The starting design is an antibody Fv, with heavy (HC) and light (LC) chains, directed at the toxin of the Qin prophage RelE-RelB toxin-antitoxin system.

Target: MTYKLSFHPKALEEWNNLDNRIKKRFKKKLAERLDNPHVPKSKLHGDLSHCYKIKLLKDGYRLVYQVNENSVTVMVVAVGQRDKSKAYEAAIKRLK

Starting design: VH: EVQLQQSGPELVKPGASVKMSCKASGYTKNMSVMHWNKQSHGKSLEWIGYIYLFVDLTGYNHKFKGKATLTVDKSSSTAYMDVRTLTSEDSAVYYCGRENKNGGLYWGQGTTLTVSS VL: DVLMTQTPLSLPVSLGDQASISCRSSQTLVNKYGNMFLEWYLQKPGQSPKLLIYKGSNRASGVPDRFSGSGSGTDFTLKISRVEAEDLGVYYCFQQFHKPFTFGGGTKLEIK

In silico complex, binder last:
């Protein structure tokens, strides 16, 4: 089943500021997640329990998405360089 | 209400490539998925693929991967489809279709492609 | 690939008749929450397809209430309670549940 992709407005701003090489790598992984968004190893916990992460380990980037089963949607909530808590804190704030 | 304007008919020789366009006008806020569909003469419709206009993310029918390439120009809200290595089997009407907010497709008028020697 | 089988291929009717068109999929098009990923389109001669029904049973804007969609699992039906001349053309079902997305082969609604 293929989920539809959407972006939180602030996540779209963060996406648009990414280098094109980073966007290309995220697009490949996002395409895979749209077909299978529930990836146990990537599941987040606590305030982000309906969310998952995609990491670009070599580049030090991460992306947080939420899965909504009622609308069959993967919503990107935050994306940015690896700063230990910034992407997760942004995601928590945007989902409140 | 979004209107879709597709490029005009194409007459091309086998082995060539063609690039056709689909321009969205009107209310395009909050991003749509643009689908492309093929209708060969006397046959049903085939889904080619989709592209997300704001993030240039694509998904392809495996039958068309390597044959069709979907791109977008965000500044003009125009989607493009490039079809390469044309044969007579590529002769068809090609439709773009934008997803409605609630689901389903709003279709362009179609682009007729004729591949003839 | 999900096979979409429409029956009948041709449906001759008189104006005012009730018409029923079937679409059967080789795999379920309904998720665990009951959402149906099936659409119906009408293509009149010389025109592009127009949306009639989305999500299995919801009429698109401007579609008369004589059109209704229903179904479950792998079996889906489009009904027209009283056929009018403007309803003539080819009807297609379309699934967006499994990639690649696929169309049915079409059902031509025509006058006897």
């Amino acid at each position: 089943m293929t989920y539809k992709l959407s972006f939180h407005p602030k996540a779209l701003e963060e996406w648009n500021n990414l280098d094109n090489r980073i966007k290309k790598r995220f697009k490949k992984k996002l395409a895979e997640r749209l077909d299978n968004p529930h990836v146990p190893k990537s599941k987040l916990h606590g305030d982000l329990s309906h969310c998952y992460k995609i990491k670009l380990l070599k580049d030090g980037y991460r992306l947080v998405y939420q899965v909504n089963e009622n609308s069959v949607t993967v919503m990107v909530v935050a994306v940015g360089q690896r700063d230990k808590s910034k992407a997760y804190e942004a995601a928590i704030k945007r989902l409140k | 209400e979004v209107q879709l304007q597709q490029s005009g008919p194409e007459l091309v020789k086998p082995g060539a490539s063609v690039k056709m366009s689909c321009k969205a006008s009107g209310y395009t806020k909050n991003m749509s998925v643009m689908h492309w569909n093929k209708q060969s003469h006397g046959k049903s419709l085939e889904w080619i693929g989709y592209i997300y206009l704001f993030v240039d993310l694509t998904g392809y029918n495996h039958k068309f991967k390597g044959k069709a390439t979907l791109t977008v120009d965000k500044s003009s809200s125009t989607a493009y489809m490039d079809v390469r290595t044309l044969t007579s089997e590529d002769s068809a009407v090609y439709y773009c279709g934008r997803e409605n907010k609630n689901g389903g497709l709003y279709w362009g008028q179609g682009t007729t492609l004729t591949v003839s020697s | 690939d999900v096979l979409m089988t429409q029956t009948p291929l041709s449906l001759p009717v008189s104006l005012g008749d009730q018409a029923s068109i079937s679409c059967r999929s080789s795999q379920t098009l309904v998720n665990k929450y009951g959402n149906m990923f099936l659409e119906w389109y009408l293509q009149k001669p010389g025109q592009s397809p127009k949306l009639l029904i989305y999500k299995g049973s919801n009429r698109a804007s401007g579609v008369p209430d004589r059109f209704s969609g229903s179904g479950s699992g792998t079996d889906f039906t489009l009904k027209i309670s009283r056929v009018e001349a403007e309803d003539l053309g080819v009807y297609y079902c379309f699934q967006q549940f499994h990639k690649p997305f696929t169309f049915g082969g079409g059902t031509k609604l025509e006058i006897k």

All structures and outcomes here are computed, and none has been confirmed by experiment. Numbering runs sequentially along each chain.

On the HC side, Y52 packs against target L5 and hydrogen-bonds to its backbone, while V55 rests on target F7 and W15. HC D56 and L57 meet target K27, and HC E99 forms a salt bridge with target K4. LC F97 and F101 cover target M1 and T2, LC K99 pairs with target D35, and LC Y33, N35 and F37 meet target E69, N70 and V72.

## Step 1

For predicted binding, is HC Y52W/D56G with LC F97L an upgrade or a downgrade?

Result: A large downgrade. No reliable pose emerges. Glycine cannot keep the salt bridge to target K27, and tryptophan may crowd target L5, but the effects cannot be separated.

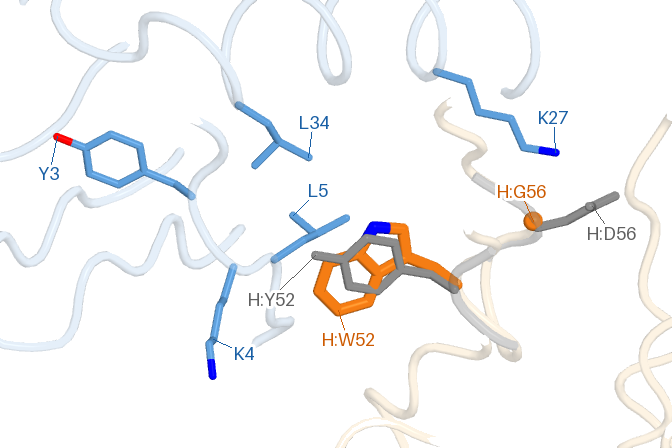
HC Y52W/D56G near target L5 and K27, with old side chains gray, new ones orange and target residues blue. In every panel, a dashed line is a polar contact in that particular model; the text counts only contacts that most of the models share.

## Step 2

Before HC Y50P with LC Y33R/F101L goes on the order sheet, is it predicted to hurt binding?

Result: No, it is essentially neutral. LC R33 still lies against target E69 and adds a hydrogen bond to target N70. Losses may offset this: LC L101 leaves target T2, and the salt bridges to target K27 and D35 disappear. The starting design stays.

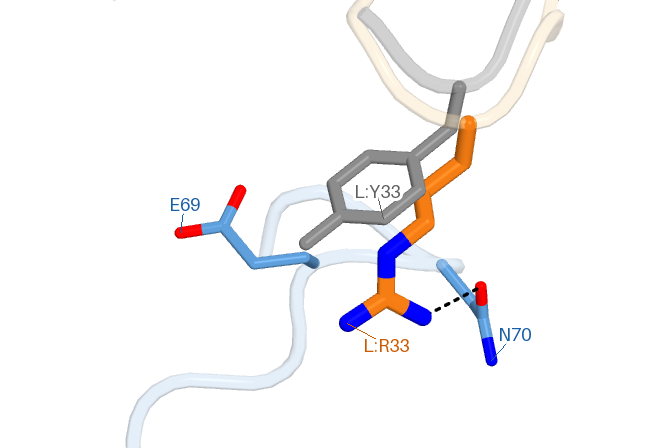
LC Y33R beside target E69 and N70.

## Step 3

Would you expect HC L57F with LC Y33V/F97L to destabilise the complex?

Result: Yes, it is predicted to be less stable. HC F57 spreads from target K27 onto L5, L30, A31 and L34, and both LC replacements gain neighbours. However, HC D56 loses its salt bridge to target K27, which may outweigh the extra packing.

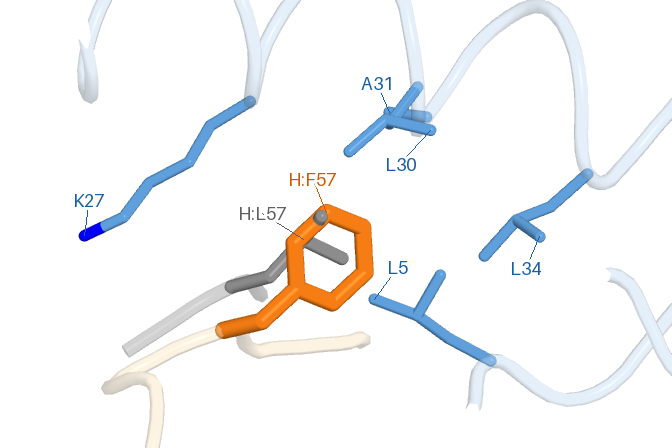
HC L57F among target L5, K27, L30, A31 and L34.

## Step 4

Is HC Y52K/D56A with LC F101W worth synthesizing for tighter binding?

Result: No, it is predicted to bind far worse. The binder cannot be placed with confidence. Replacing the ring on hydrophobic target L5 with a charge, while removing the acid beside target K27, is plausibly costly.

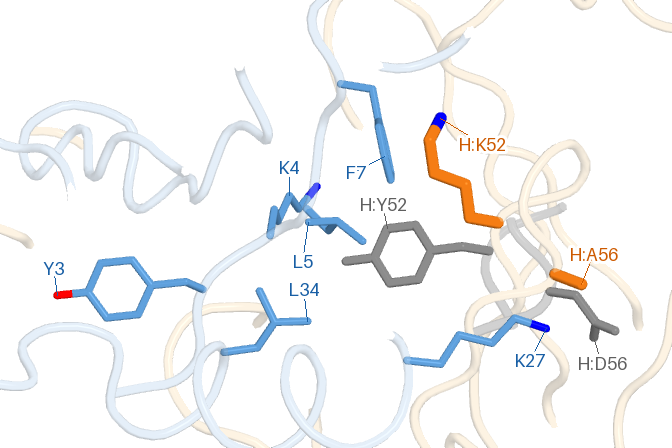
HC Y52K/D56A near target L5 and K27.

## Step 5

Is HC Y52H/V55T with LC F37Y an upgrade or a downgrade in modelled binding?

Result: A steep downgrade. There is no dependable pose to inspect. All three substitutions add polarity where the originals touched hydrophobic target residues (L5, F7, W15 and V72), which may explain it.

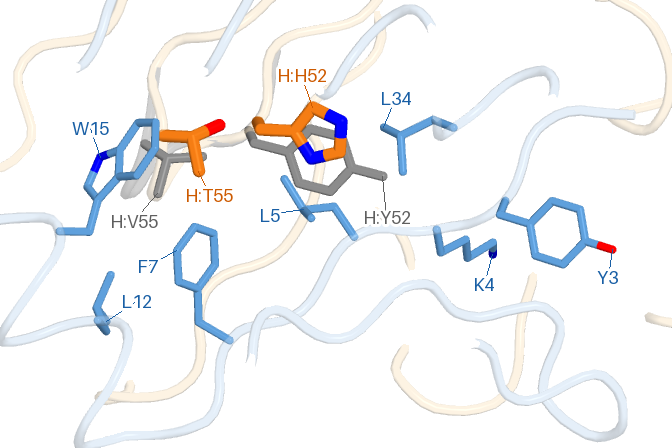
HC Y52H/V55T near target L5, F7 and W15, with the variant laid onto the earlier pose.

## Step 6

Before ordering HC Y52F with LC N35R/F101N, should we expect it to hurt binding?

Result: Yes, predicted binding suffers greatly. The pose becomes uncertain even though HC F52 keeps an aromatic ring. The missing hydroxyl could matter, but so could the LC changes beside target N70 and T2.

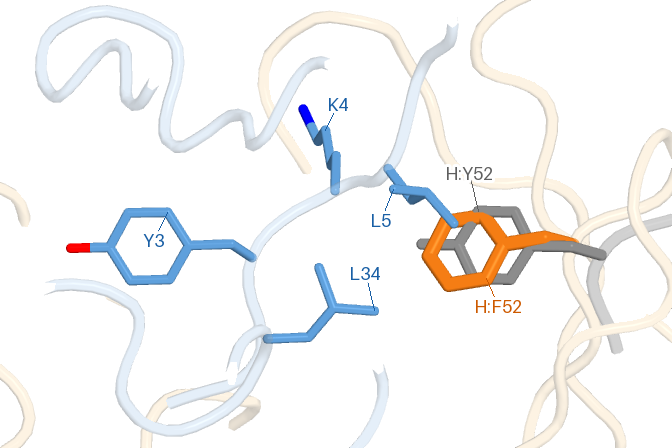
HC Y52F near target Y3, K4, L5 and L34.

## Step 7

Would you expect HC Y52D with LC Y33W/F97L to destabilise the complex?

Result: Yes, the prediction is severe destabilisation. No clear binding mode remains. Aspartate seems a poor replacement for a ring lying on target L5, though the LC substitutions near target E69 and M1 may contribute.

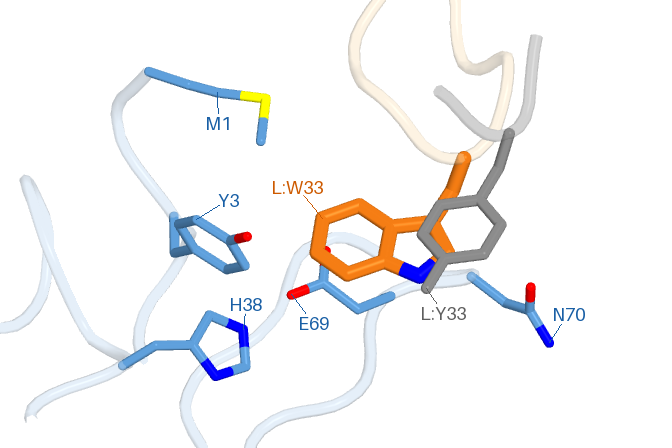
LC Y33W near target E69 and N70, with the variant laid onto the earlier pose.

## Step 8

If the goal is tighter binding, is HC K29Y with LC Y33K/N35Q worth making?

Result: Yes, it is predicted to bind better. In CDR-L1, LC K33 keeps the contact with target E69 and adds packing and a hydrogen bond to target N70. Its positive charge may suit the nearby acid. LC Q35 preserves the bond to the target N70 backbone, and LC Q96 gains one to target K4. HC position 29 makes no lasting contact before or after. All three substitutions carry forward as the best design so far.

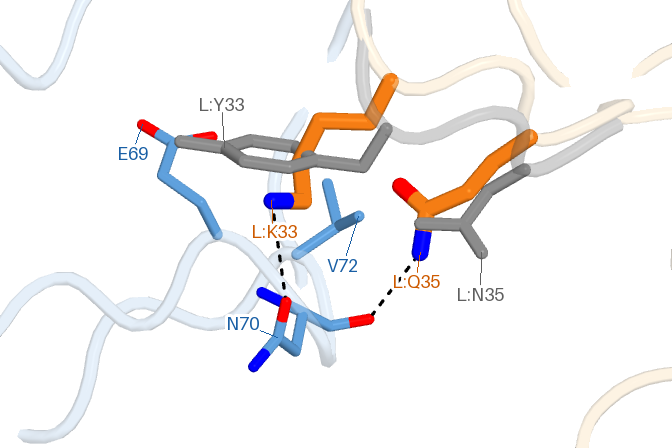
LC Y33K/N35Q beside target E69, N70 and V72.

## Step 9

Against that design, is HC Y52S/F54M with LC F97I a predicted upgrade or downgrade?

Result: A large downgrade. HC S52 loses both the packing and the hydrogen bond at target L5, probably because serine is too short. The other changes look milder: HC M54 only grazes target L12, and LC I97 still covers target M1.

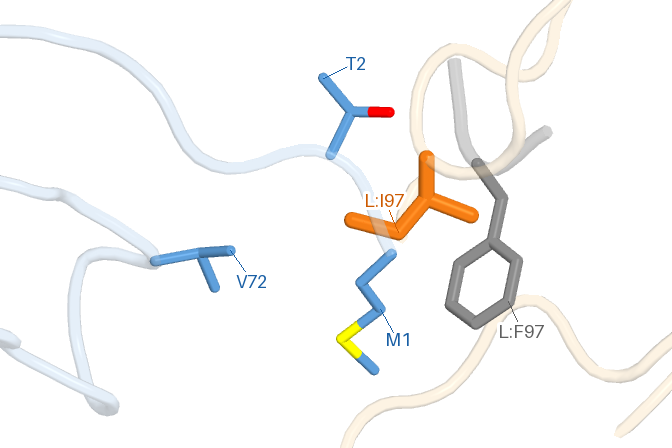
LC F97I near target M1, T2 and V72.

## Step 10

Before HC N30R/F54R/L57Y is ordered, is it expected to hurt binding?

Result: Yes, predicted binding suffers. HC R30 keeps the hydrogen bond to the target F7 backbone and adds packing, while HC Y57 extends onto target L5 and L34. But LC Q96 and K99 lose their polar links to target K4 and D35, perhaps the greater cost.

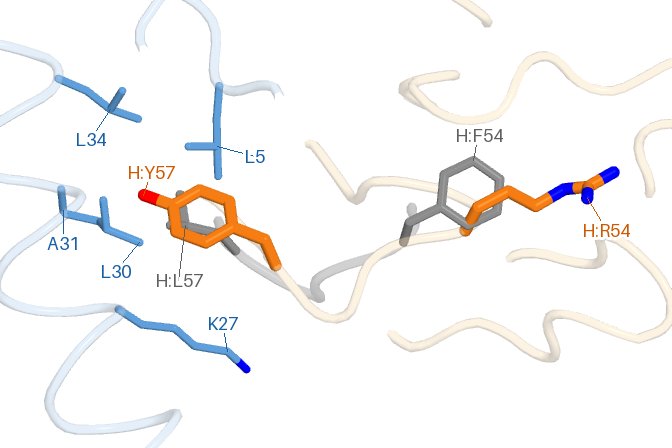
HC F54R/L57Y with target L5, K27 and L34.

## Step 11

Would you expect HC N30T with LC L29V/Q35N to destabilise the complex?

Result: Yes, the modelled complex is less stable. HC T30 and LC N35 give up hydrogen bonds to the backbones of target F7 and N70, respectively, suggesting that side-chain reach matters here. LC position 29 stays off the interface.

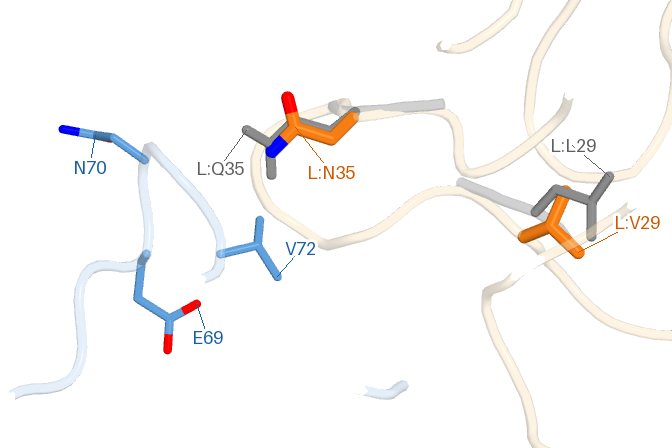
LC L29V/Q35N with target E69, N70 and V72.

## Step 12

Is HC N30R/Y52Q/F54L worth synthesizing for tighter binding?

Result: No, it is expected to bind worse. HC Q52 retains the hydrogen bond to target L5 but lacks the ring's packing, and HC R30 loses the bond to target F7. New packing by HC L54 on target F7 and L12 apparently cannot compensate.

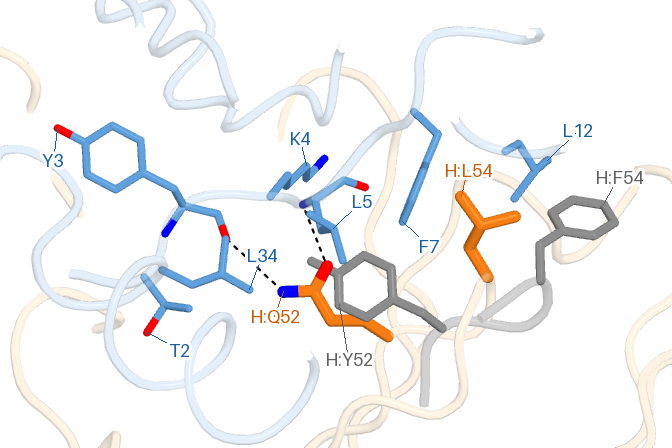
HC Y52Q/F54L near target L5, F7 and L12.

## Step 13

For predicted binding, is HC V55F with LC N31F/Q35H an upgrade or a downgrade?

Result: A downgrade. All three rings touch more of the target, with HC F55 reaching beyond target F7 and W15 to L5, K27 and L30. It may crowd its neighbours, since HC D56 loses its backbone hydrogen bond to target K27 and HC L57 loses its packing there.

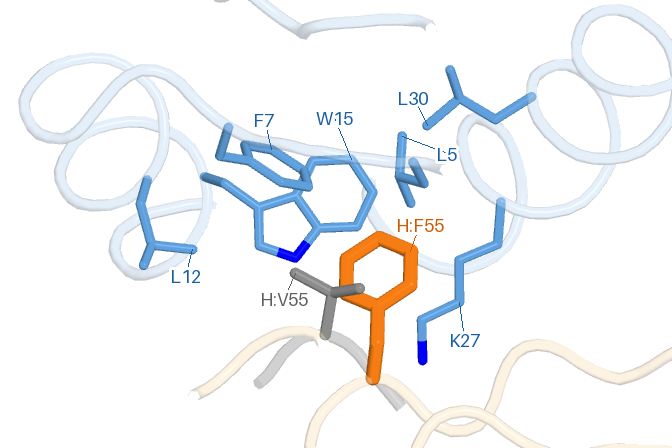
HC V55F among target L5, F7, W15, K27 and L30.

## Step 14

Before we order HC D56E with LC N31Q/F37W, does it hurt predicted binding?

Result: No, it is essentially neutral. HC E56 meets target K27 through a salt bridge in place of a backbone hydrogen bond. LC Q31 bonds to the target E69 backbone, but LC Q35 releases target N70, and LC W37 keeps target V72 while leaving M1. These trades seem to cancel, and the variant is not kept.

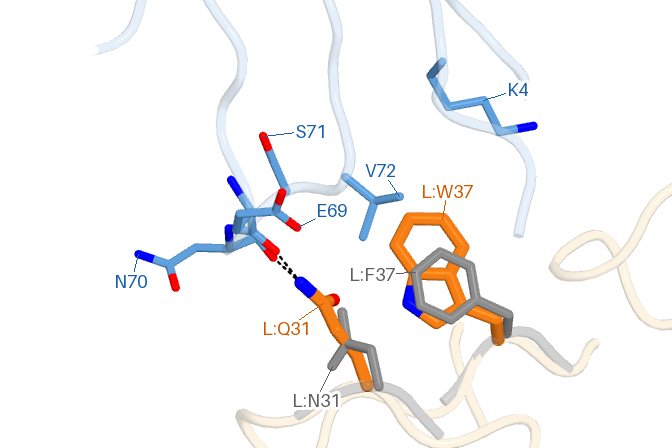
LC N31Q/F37W near target E69, N70 and V72, with the old binder laid onto the new pose.

## Step 15

Would you expect HC E99Y with LC Q35S/F97L to destabilise the complex?

Result: Yes, it is predicted to be much less stable. In CDR-H3, HC Y99 cannot form the salt bridge to target K4, and LC S35 turns from target N70 to E69. The pose shifts, moving the HC Y52 hydrogen bond from target L5 to Y3. The lost charge pair may have helped hold the binder in register.

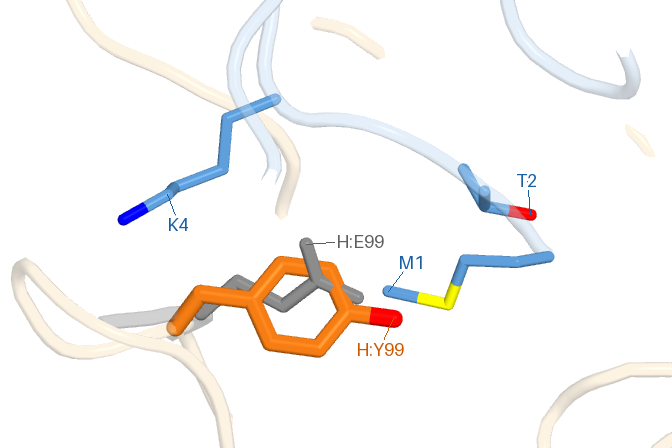
HC E99Y near target M1, T2 and K4, with the old binder laid onto the new pose.

## Step 16

If the goal is tighter binding, is HC M34I/F54Q/G104R worth making?

Result: Yes, predicted binding improves, and all three substitutions are kept. None of the new residues touches the target consistently, and HC F54 had only brushed target L12 and N16. Elsewhere, HC L57 gains target L30 and LC F101 gains target T2, while some contact with target K4 is lost. The contacts do not clearly explain the gain.

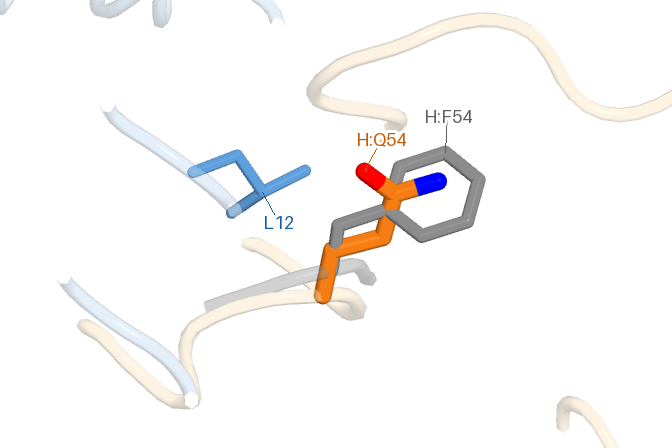
HC F54Q near target L12.

## What the target wants

The best design overall combines HC K29Y/M34I/F54Q/G104R with LC Y33K/N35Q. It has a confidently modelled interface and is predicted to bind far better than the start.

Final design: VH: EVQLQQSGPELVKPGASVKMSCKASGYTYNMSVIHWNKQSHGKSLEWIGYIYLQVDLTGYNHKFKGKATLTVDKSSSTAYMDVRTLTSEDSAVYYCGRENKNGRLYWGQGTTLTVSS VL: DVLMTQTPLSLPVSLGDQASISCRSSQTLVNKKGQMFLEWYLQKPGQSPKLLIYKGSNRASGVPDRFSGSGSGTDFTLKISRVEAEDLGVYYCFQQFHKPFTFGGGTKLEIK

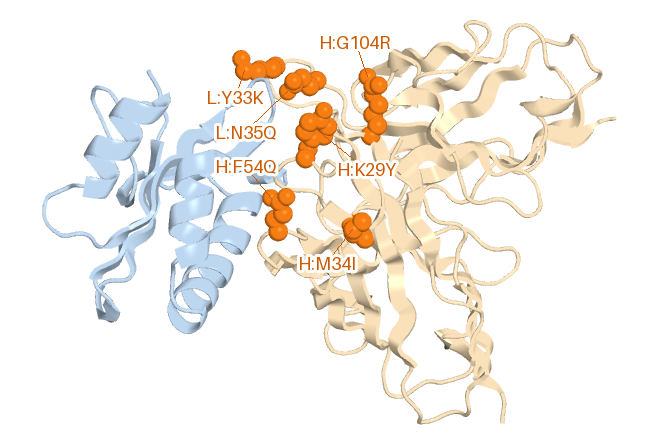
The final complex, with the target pale blue, the binder pale orange and side chains that differ from the start as orange spheres.

Because substitutions came in groups, single-position preferences are inferences. The predictions favor tyrosine at HC 52, packing on target L5 and bonding to its backbone; every variant replacing it fared worse. Around it, they favor moderately sized hydrophobic residues, HC M31, V55 and L57, over target F7, W15 and L30.

They also favor keeping complementary charges: acids at HC 56 and 99 for target K27 and K4, and LC K99 for target D35. The target's E69–N70 loop appears to suit long polar side chains such as LC K33 and Q35, while LC F37, F97 and F101 cover target M1, T2 and V72.

The predictions argue against variants that put aromatic rings at HC 55 or 57, shorten LC Q35 or remove the interface acids. Extra packing tends not to pay when existing hydrogen bonds and salt bridges are lost along with it.